Student: The target is a dynein light chain from Oomycota: MRGKVSSKTVVYAEDMTEPMLDKVTTLAKDAFQLQITAGKTFSSIADFIRRNMEKEYGRGWNCVVGNSFGAFVTHEIKTYVYFSVTFGVSILLWKT

The starting nanobody, numbered sequentially along its chain, is: QVQLQESGGGLVQAGGSLRLSCAASGTTFSIDAMGWYRQAPGKEREFVATISDKGNTNYADSVKGRFTISRDNAKNTVYLQMNSLKPEDTAVYYCAVLIYDGGWKIYWGQGTQVTVSS

Folding the sequences together gives this model.
């Protein structure tokens, strides 16, 4: 129980199956630090996540990465998540 | 095919030091970023340290001041100097590299065990 709290993913809202949620949060968490260190923009990180979801779950994925934003989107059932992989960085991912 | 070989793991007493190495082979593409992740039993894999091809670094808060990442671009090798080791640093340590090869891809090593006894 004494874990590294700073490495914990925080899910703010979701409509997603548990296996899909686990895959997307793991993908985003693993990729974020390497890409930001390589100087990639938030839009490039969003594209990385989107493309990986397309490979596994089909077309129509959209992703926003940012510090603070408001958003309201229409999404397919069980293809929506709003989460954070590190302090100050939020990710919105959905399929249409 | 890109292959990553970690080395330098082992058993060490608390307060001790270890140096991990990871050599990447099997690519003609430049490696943009290299890094170390770790996974303790029953826990999710977590970020430890990353370094860009230009030397920019990022560290997890839990290791800042104790761990130092470096790389040798001529050898496509990344290192992790781990000082002041604590039992909570016990984990399998994985090397990872970011490469553009028609798309951005992350490649992972097989892992090396680090065990810190108190």
């Amino acid at each position: 129980m004494r874990g590294k709290v700073s490495s914990k993913t925080v899910v703010y809202a979701e409509d997603m199956t548990e296996p899909m949620l686990d895959k997307v949060t793991t993908l985003a968490k693993d990729a974020f630090q390497l890409q930001i260190t390589a100087g990639k923009t938030f839009s490039s990180i969003a594209d990385f996540i989107r493309r990986n979801m397309e490979k596994e779950y089909g077309r129509g994925w959209n992703c926003v990465v940012g510090n603070s934003f408001g958003a309201f989107v229409t999404h397919e059932i069980k293809t929506y998540v709003y989460f954070s992989v590190t302090f100050g960085v939020s990710i919105l991912l959905w399929k249409t | 095919q890109v292959q990553l070989q970690e080395s330098g793991g082992g058993l060490v007493q608390a307060g001790g030091s270890l140096r991990l190495s990871c050599a990447a082979s099997g690519t003609t593409f430049s490696i943009d970023a290299m890094g170390w992740y770790r996974q303790a039993p029953g826990k999710e894999r977590e970020f430890v340290a990353t370094i860009s091809d230009k030397g920019n670094t990022n560290y997890a808060d839990s290791v800042k001041g104790r761990f130092t990442i470096s790389r040798d671009n001529a050898k496509n090798t990344v290192y992790l100097q781990m000082n002041s080791l604590k039992p909570e640093d016990t984990a399998v340590y994985y090397c990872a590299v970011l490469i553009y090869d028609g798309g951005w891809k992350i490649y992972w090593g097989q892992g090396t065990q680090v065990t810190v006894s108190s």

Tutor: However plausible, all the structures and binding effects here are computed, not measured.

Student: The first round changes binder tryptophan 104 to leucine, in CDR3. True or false: predicted binding stays about equal?

Tutor: False; the variant is predicted to bind better. Trp104 lay against target Lys40 and Phe48. Leu104 keeps Lys40, trades Phe48 for Gln35 and makes a backbone hydrogen bond to target Arg51. The smaller side chain may let the loop settle more comfortably. This becomes the reference.

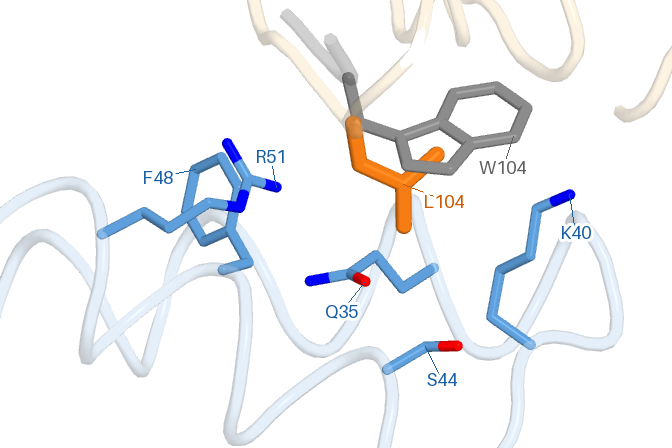
Tryptophan 104 to leucine near target Gln35, Lys40, Phe48 and Arg51, with the old side chain gray, the new one orange and target residues blue. The close-ups each come from a single predicted structure, whose polar contacts are dashed; the text goes by what most predictions agree on, which may be fewer bonds.

Student: Does serine 52 to leucine, in CDR2, make a better binder?

Tutor: No, a far worse one in the prediction. Ser52 rests against target Thr37, and with leucine no reliable complex emerges. There may be too little room for the added bulk.

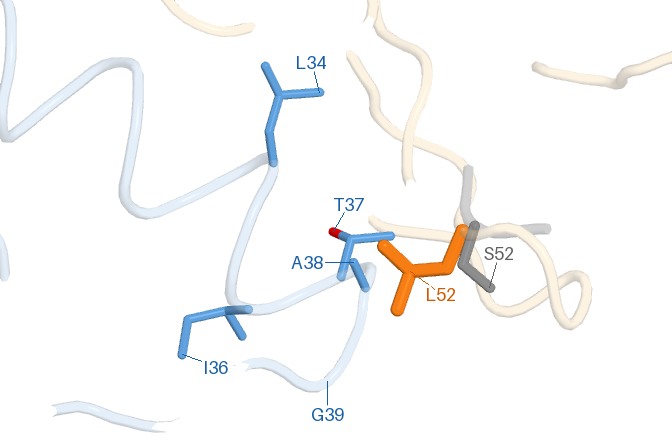
Serine 52 to leucine, overlaid on the reference pose near target Leu34, Ile36 and Thr37.

Student: Do glycine 35 to proline and glycine 103 to aspartate together weaken binding?

Tutor: Yes, predicted binding is much weaker. Gly35 in CDR1 grazed target Leu34, and Gly103 in CDR3 grazed target Arg51; the variant has no dependable pose. Glycine allows tight spacing and unusual backbone angles, so either loss could matter.

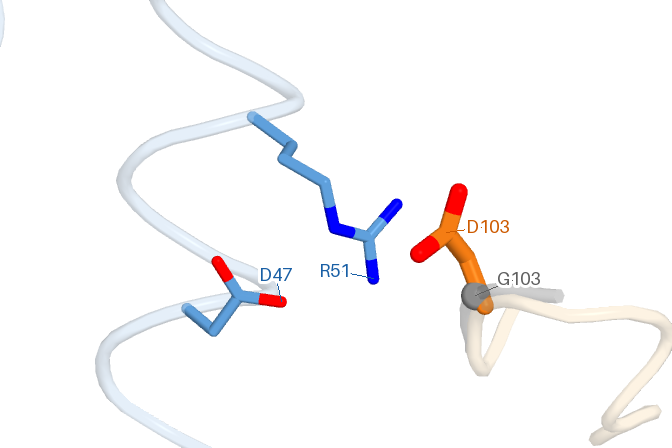
Glycine 103 to aspartate, overlaid on the reference pose beside target Asp47 and Arg51.

Student: Does pairing glycine 103 to arginine with leucine 104 to tyrosine improve binding?

Tutor: No, it makes predicted binding far worse, and the pose shifts. Arg103 presses against target Arg51 and brings its positive charge near target Lys55. Tyr104 hydrogen-bonds to target Lys40 but lacks leucine's contacts with Gln35 and Arg51. Repulsion and the lost contacts could both contribute.

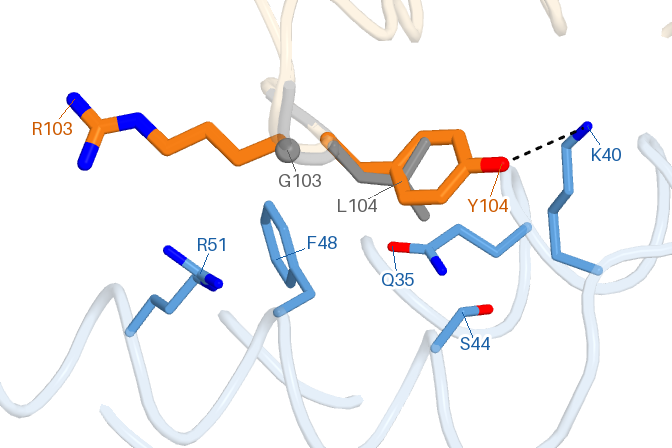
Glycine 103 to arginine and leucine 104 to tyrosine, with target Gln35, Lys40, Phe48 and Arg51.

Student: Does serine 52 to histidine reduce affinity?

Tutor: Yes, predicted affinity falls sharply. Serine's contact with target Thr37 gives way to no trustworthy pose. Both a greasy leucine and a polar ring fare badly here, which suggests that size is the problem.

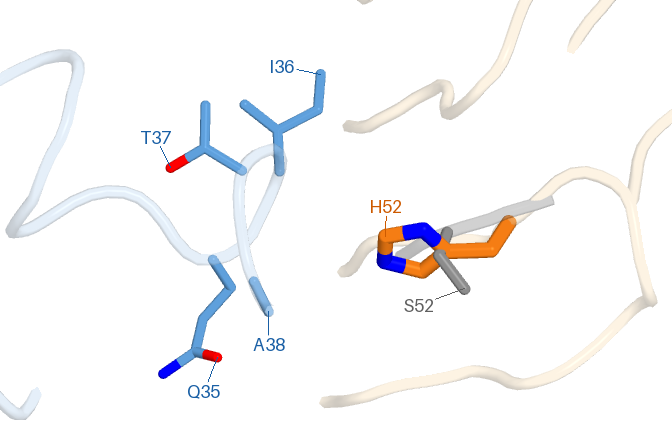
Serine 52 to histidine near target Ile36, Thr37 and Ala38.

Student: Do serine 30 to proline, asparagine 56 to arginine and tyrosine 100 to aspartate together improve or spoil binding?

Tutor: They are predicted to improve it. Binder positions 30 in CDR1 and 100 in CDR3 make no lasting target contact before or after. In CDR2, Asn56 brushed target Thr37, and Arg56 brushes Ile36 as well. These contacts don't explain the gain, and no single replacement can take the credit. All three enter the reference.

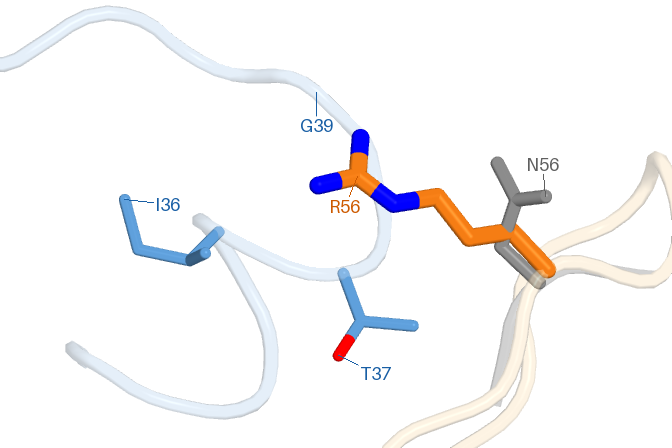
Asparagine 56 to arginine near target Ile36, Thr37 and Gly39.

Student: True or false: with threonine 50 to leucine, in CDR2, the variant binds about as well as the reference?

Tutor: False; it is predicted to bind worse. Leu50 still touches target Gln33, Leu34 and Thr37, but has no hydroxyl for threonine's hydrogen bond to Thr37. Binder Ala33 also loses target Leu34, and binder Tyr37 loses target Asp30, so the larger side chain may disturb its neighbors' fit.

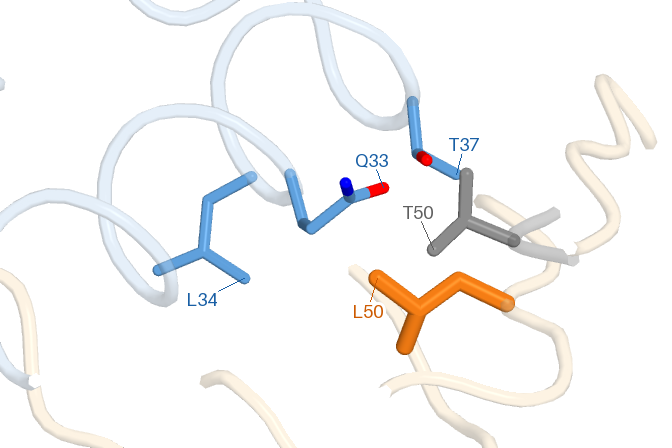
Threonine 50 to leucine with target Gln33, Leu34 and Thr37.

Student: Do aspartate 32 to glycine, arginine 56 to glycine and leucine 98 to isoleucine make a better binder?

Tutor: No, a far worse one by prediction, with no credible pose. Asp32 in CDR1 formed a salt bridge with target Lys40, Leu98 in CDR3 nestled against target Leu34 and Gln35, and Arg56 made only glancing contact. Losing the charge pair is a plausible cause, but the effects can't be separated.

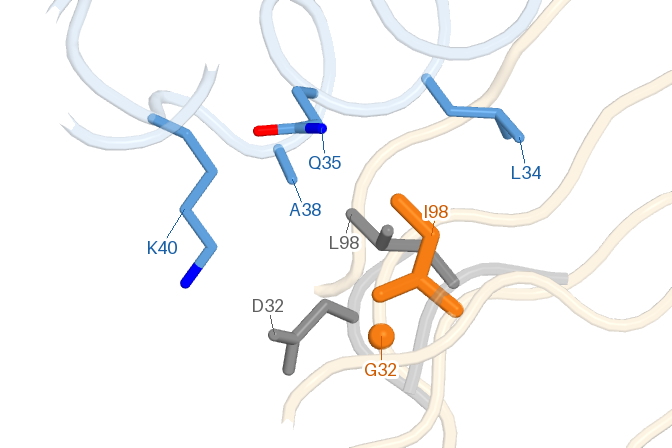
Leucine 98 to isoleucine and aspartate 32 to glycine, overlaid on the reference pose near target Leu34, Gln35 and Lys40.

Student: Does glycine 103 to arginine alone weaken binding?

Tutor: Yes, predicted binding is weaker. Where glycine skimmed target Arg51, arginine lies against it and near target Arg50, probably meeting repulsion from both. Elsewhere, binder Arg45 loses its backbone hydrogen bond to target Lys29.

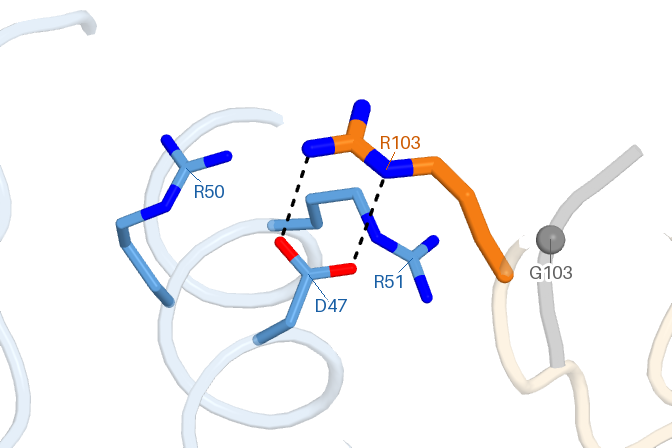
Glycine 103 to arginine beside target Asp47, Arg50 and Arg51.

Student: Do threonine 50 to tyrosine and isoleucine 106 to phenylalanine improve binding?

Tutor: No, predicted binding is much worse, and no convincing complex forms. Thr50 fitted against target Gln33, Leu34 and Thr37, and Ile106 in CDR3 against target Ala31, Leu34 and Phe48. Either aromatic ring might overfill its space.

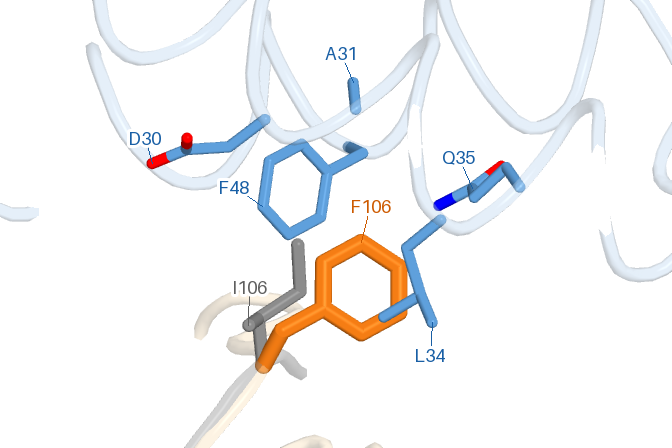
Isoleucine 106 to phenylalanine among target Asp30, Ala31, Leu34 and Phe48.

Student: Does isoleucine 106 to asparagine reduce affinity?

Tutor: Yes, it lowers predicted affinity. Asn106 keeps target Leu34 and hydrogen-bonds to the backbone of target Asp30, but gives up Ala31 and Phe48. Binder Tyr37 also loses its hold on target Asp30 and Leu34. A polar amide seems a poor substitute on this hydrophobic patch.

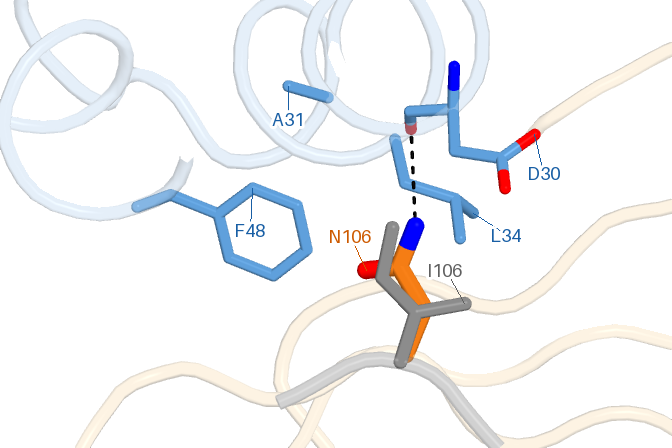
Isoleucine 106 to asparagine with target Asp30, Ala31, Leu34 and Phe48.

Student: Do glycine 35 to leucine and asparagine 58 to isoleucine improve or spoil binding?

Tutor: They spoil predicted binding badly, leaving the pose unresolved. Isoleucine cannot reproduce the hydrogen bond from Asn58 in CDR2 to target Thr37, and leucine adds bulk where Gly35 just reached target Leu34. Either could be responsible.

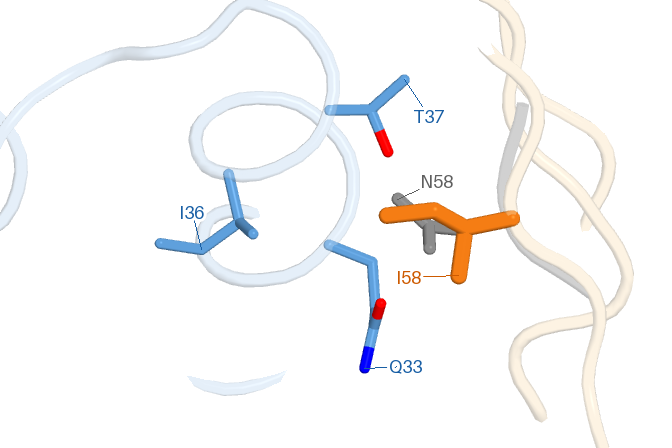
Asparagine 58 to isoleucine, overlaid on the reference pose near target Gln33, Ile36 and Thr37.

Student: True or false: glycine 35 to aspartate leaves binding about equal?

Tutor: False; predicted binding is far worse, with no reliable pose. This time the position changes alone. Glycine's faint contact with target Leu34 may mean that it leaves room for that residue, room which a side chain would take away.

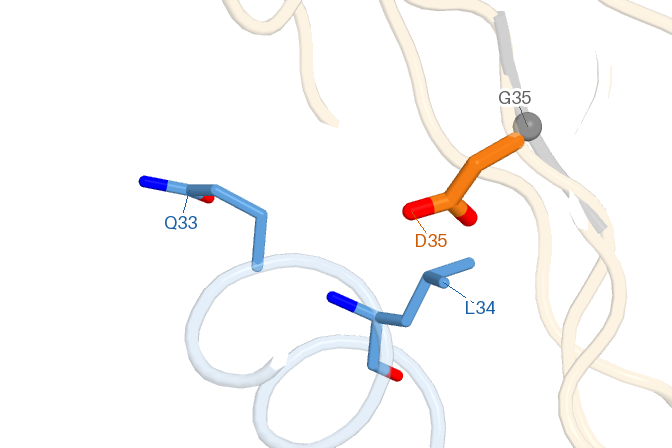
Glycine 35 to aspartate, overlaid on the reference pose by target Gln33 and Leu34.

Student: Do glycine 35 to lysine, glycine 103 to glutamine and lysine 105 to valine make a better binder?

Tutor: No, a much worse one as modelled, without a settled pose. The original residues only grazed target Leu34, Arg51 and Phe48, respectively. The earlier results make binder position 35 a suspect, though it isn't isolated here.

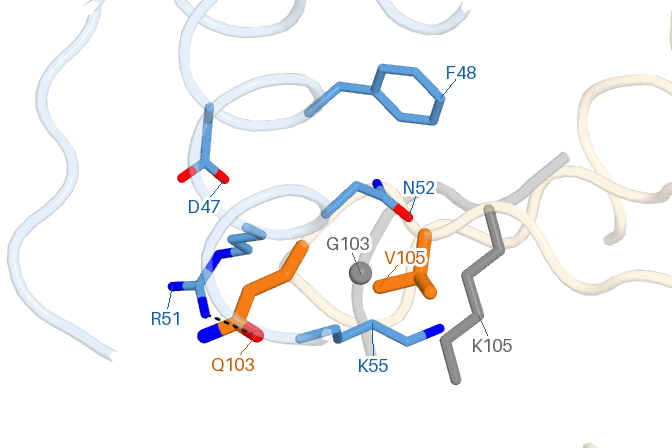
Glycine 103 to glutamine and lysine 105 to valine near target Phe48, Arg51 and Lys55.

Student: Do glycine 35 to serine, arginine 56 to aspartate and isoleucine 106 to valine weaken binding?

Tutor: Yes, greatly, according to the prediction, and the placement is uncertain. Valine offers less hydrocarbon to target Ala31, Leu34 and Phe48, while aspartate reverses a charge near target Ile36 and Thr37. Even serine might crowd target Leu34, but the causes are entangled.

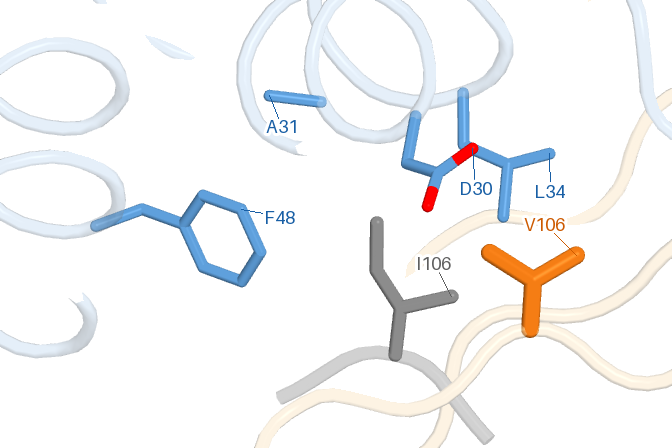
Isoleucine 106 to valine with target Asp30, Ala31, Leu34 and Phe48.

Student: Do aspartate 32 to glutamate and lysine 105 to asparagine improve binding?

Tutor: Yes, in the prediction. Glu32 keeps the salt bridge to target Lys40. Asn105 in CDR3 still brushes target Phe48, and now Arg51 and Lys55 too. Binder Ile106 gains contact with target Asp30, while binder Arg45 loses its backbone hydrogen bond to target Lys29. The longer acid or the removal of a positive charge near basic target residues might help. The pair joins the reference.

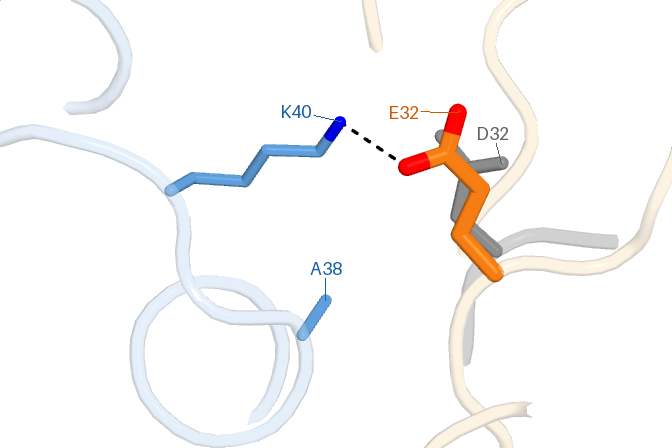
Aspartate 32 to glutamate near target Ala38 and Lys40.

Student: Do alanine 33 to histidine, leucine 104 to isoleucine and isoleucine 106 to leucine reduce affinity?

Tutor: Yes, predicted affinity drops steeply, and no dependable pose remains. Ala33 in CDR1 and Ile106 both met target Leu34, while Leu104 met target Gln35, Lys40 and Arg51. Histidine adds bulk and the other replacements move a branch point; any of them could upset a close fit.

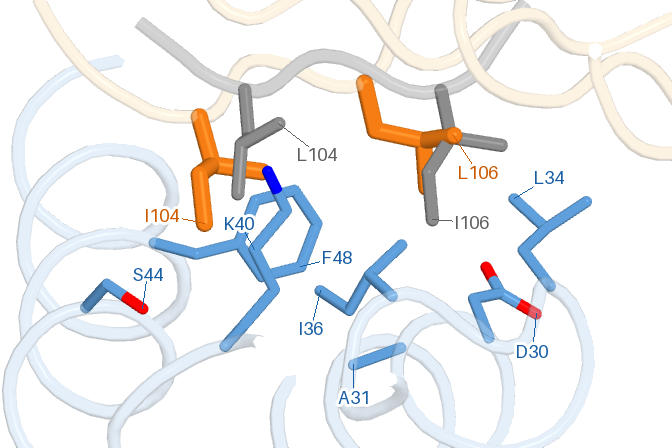
Leucine 104 to isoleucine and isoleucine 106 to leucine near target Leu34, Lys40 and Phe48.

Student: Does alanine 33 to serine improve or spoil binding?

Tutor: It seems to do neither in the prediction. Alanine's packing against target Leu34 becomes a hydrogen bond to that residue's backbone, while binder Tyr37 loses its packing on target Asp30. The changes may offset each other, and the reference keeps alanine.

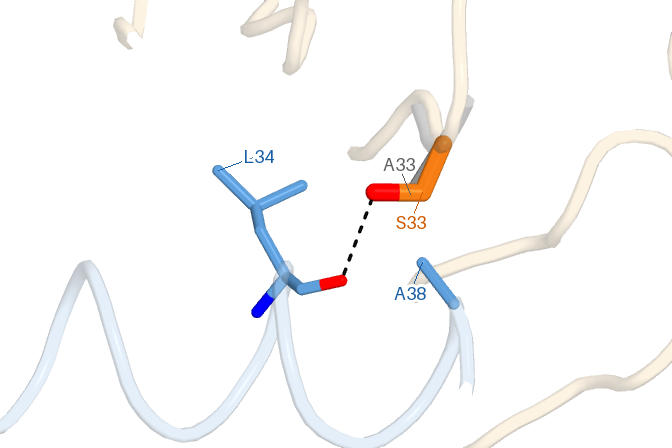
Alanine 33 to serine beside target Leu34 and Ala38.

Student: Which design is best overall?

Tutor: The reference carrying Pro30, Glu32, Arg56, Asp100, Leu104 and Asn105. It is predicted to bind far better than the start, with a confidently modelled interface: QVQLQESGGGLVQAGGSLRLSCAASGTTFPIEAMGWYRQAPGKEREFVATISDKGRTNYADSVKGRFTISRDNAKNTVYLQMNSLKPEDTAVYYCAVLIDDGGLNIYWGQGTQVTVSS

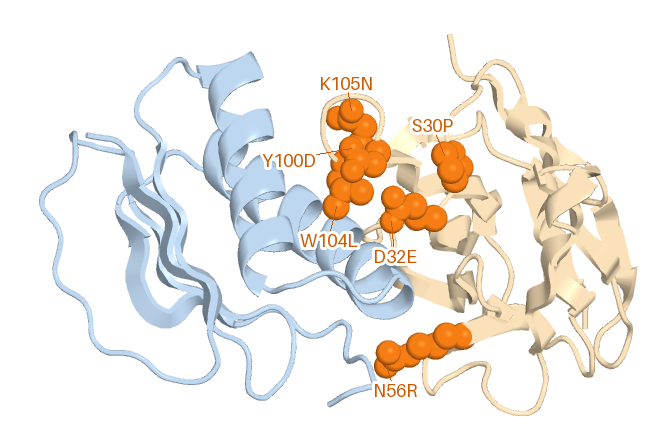
The final complex, with the target pale blue, the binder pale orange and side chains that differ from the start as orange spheres.

Student: What does this target want from a binder?

Tutor: The predictions favor a snug fit around target Leu34, made by binder Ala33, Tyr37, Leu98 and hydrophobic Ile106, with Gly35 apparently leaving room. Serine also serves at binder position 33. At target Thr37, they favor a small Ser52 and hydrogen bonds from Thr50 and Asn58. At binder position 104, leucine beats tryptophan.

The favored design also pairs charges: binder Glu32 with target Lys40, and framework Glu44 and Arg45 with target Lys29 and Asp30. Framework Phe47 and Trp108 rest on target Gln33 and Asp30, though these framework residues are never varied.

On the binder, the predictions argue against replacing Gly35, enlarging positions 50 or 52, putting a polar amide at 106, or placing a positive charge at 103 beside target Arg50 and Arg51.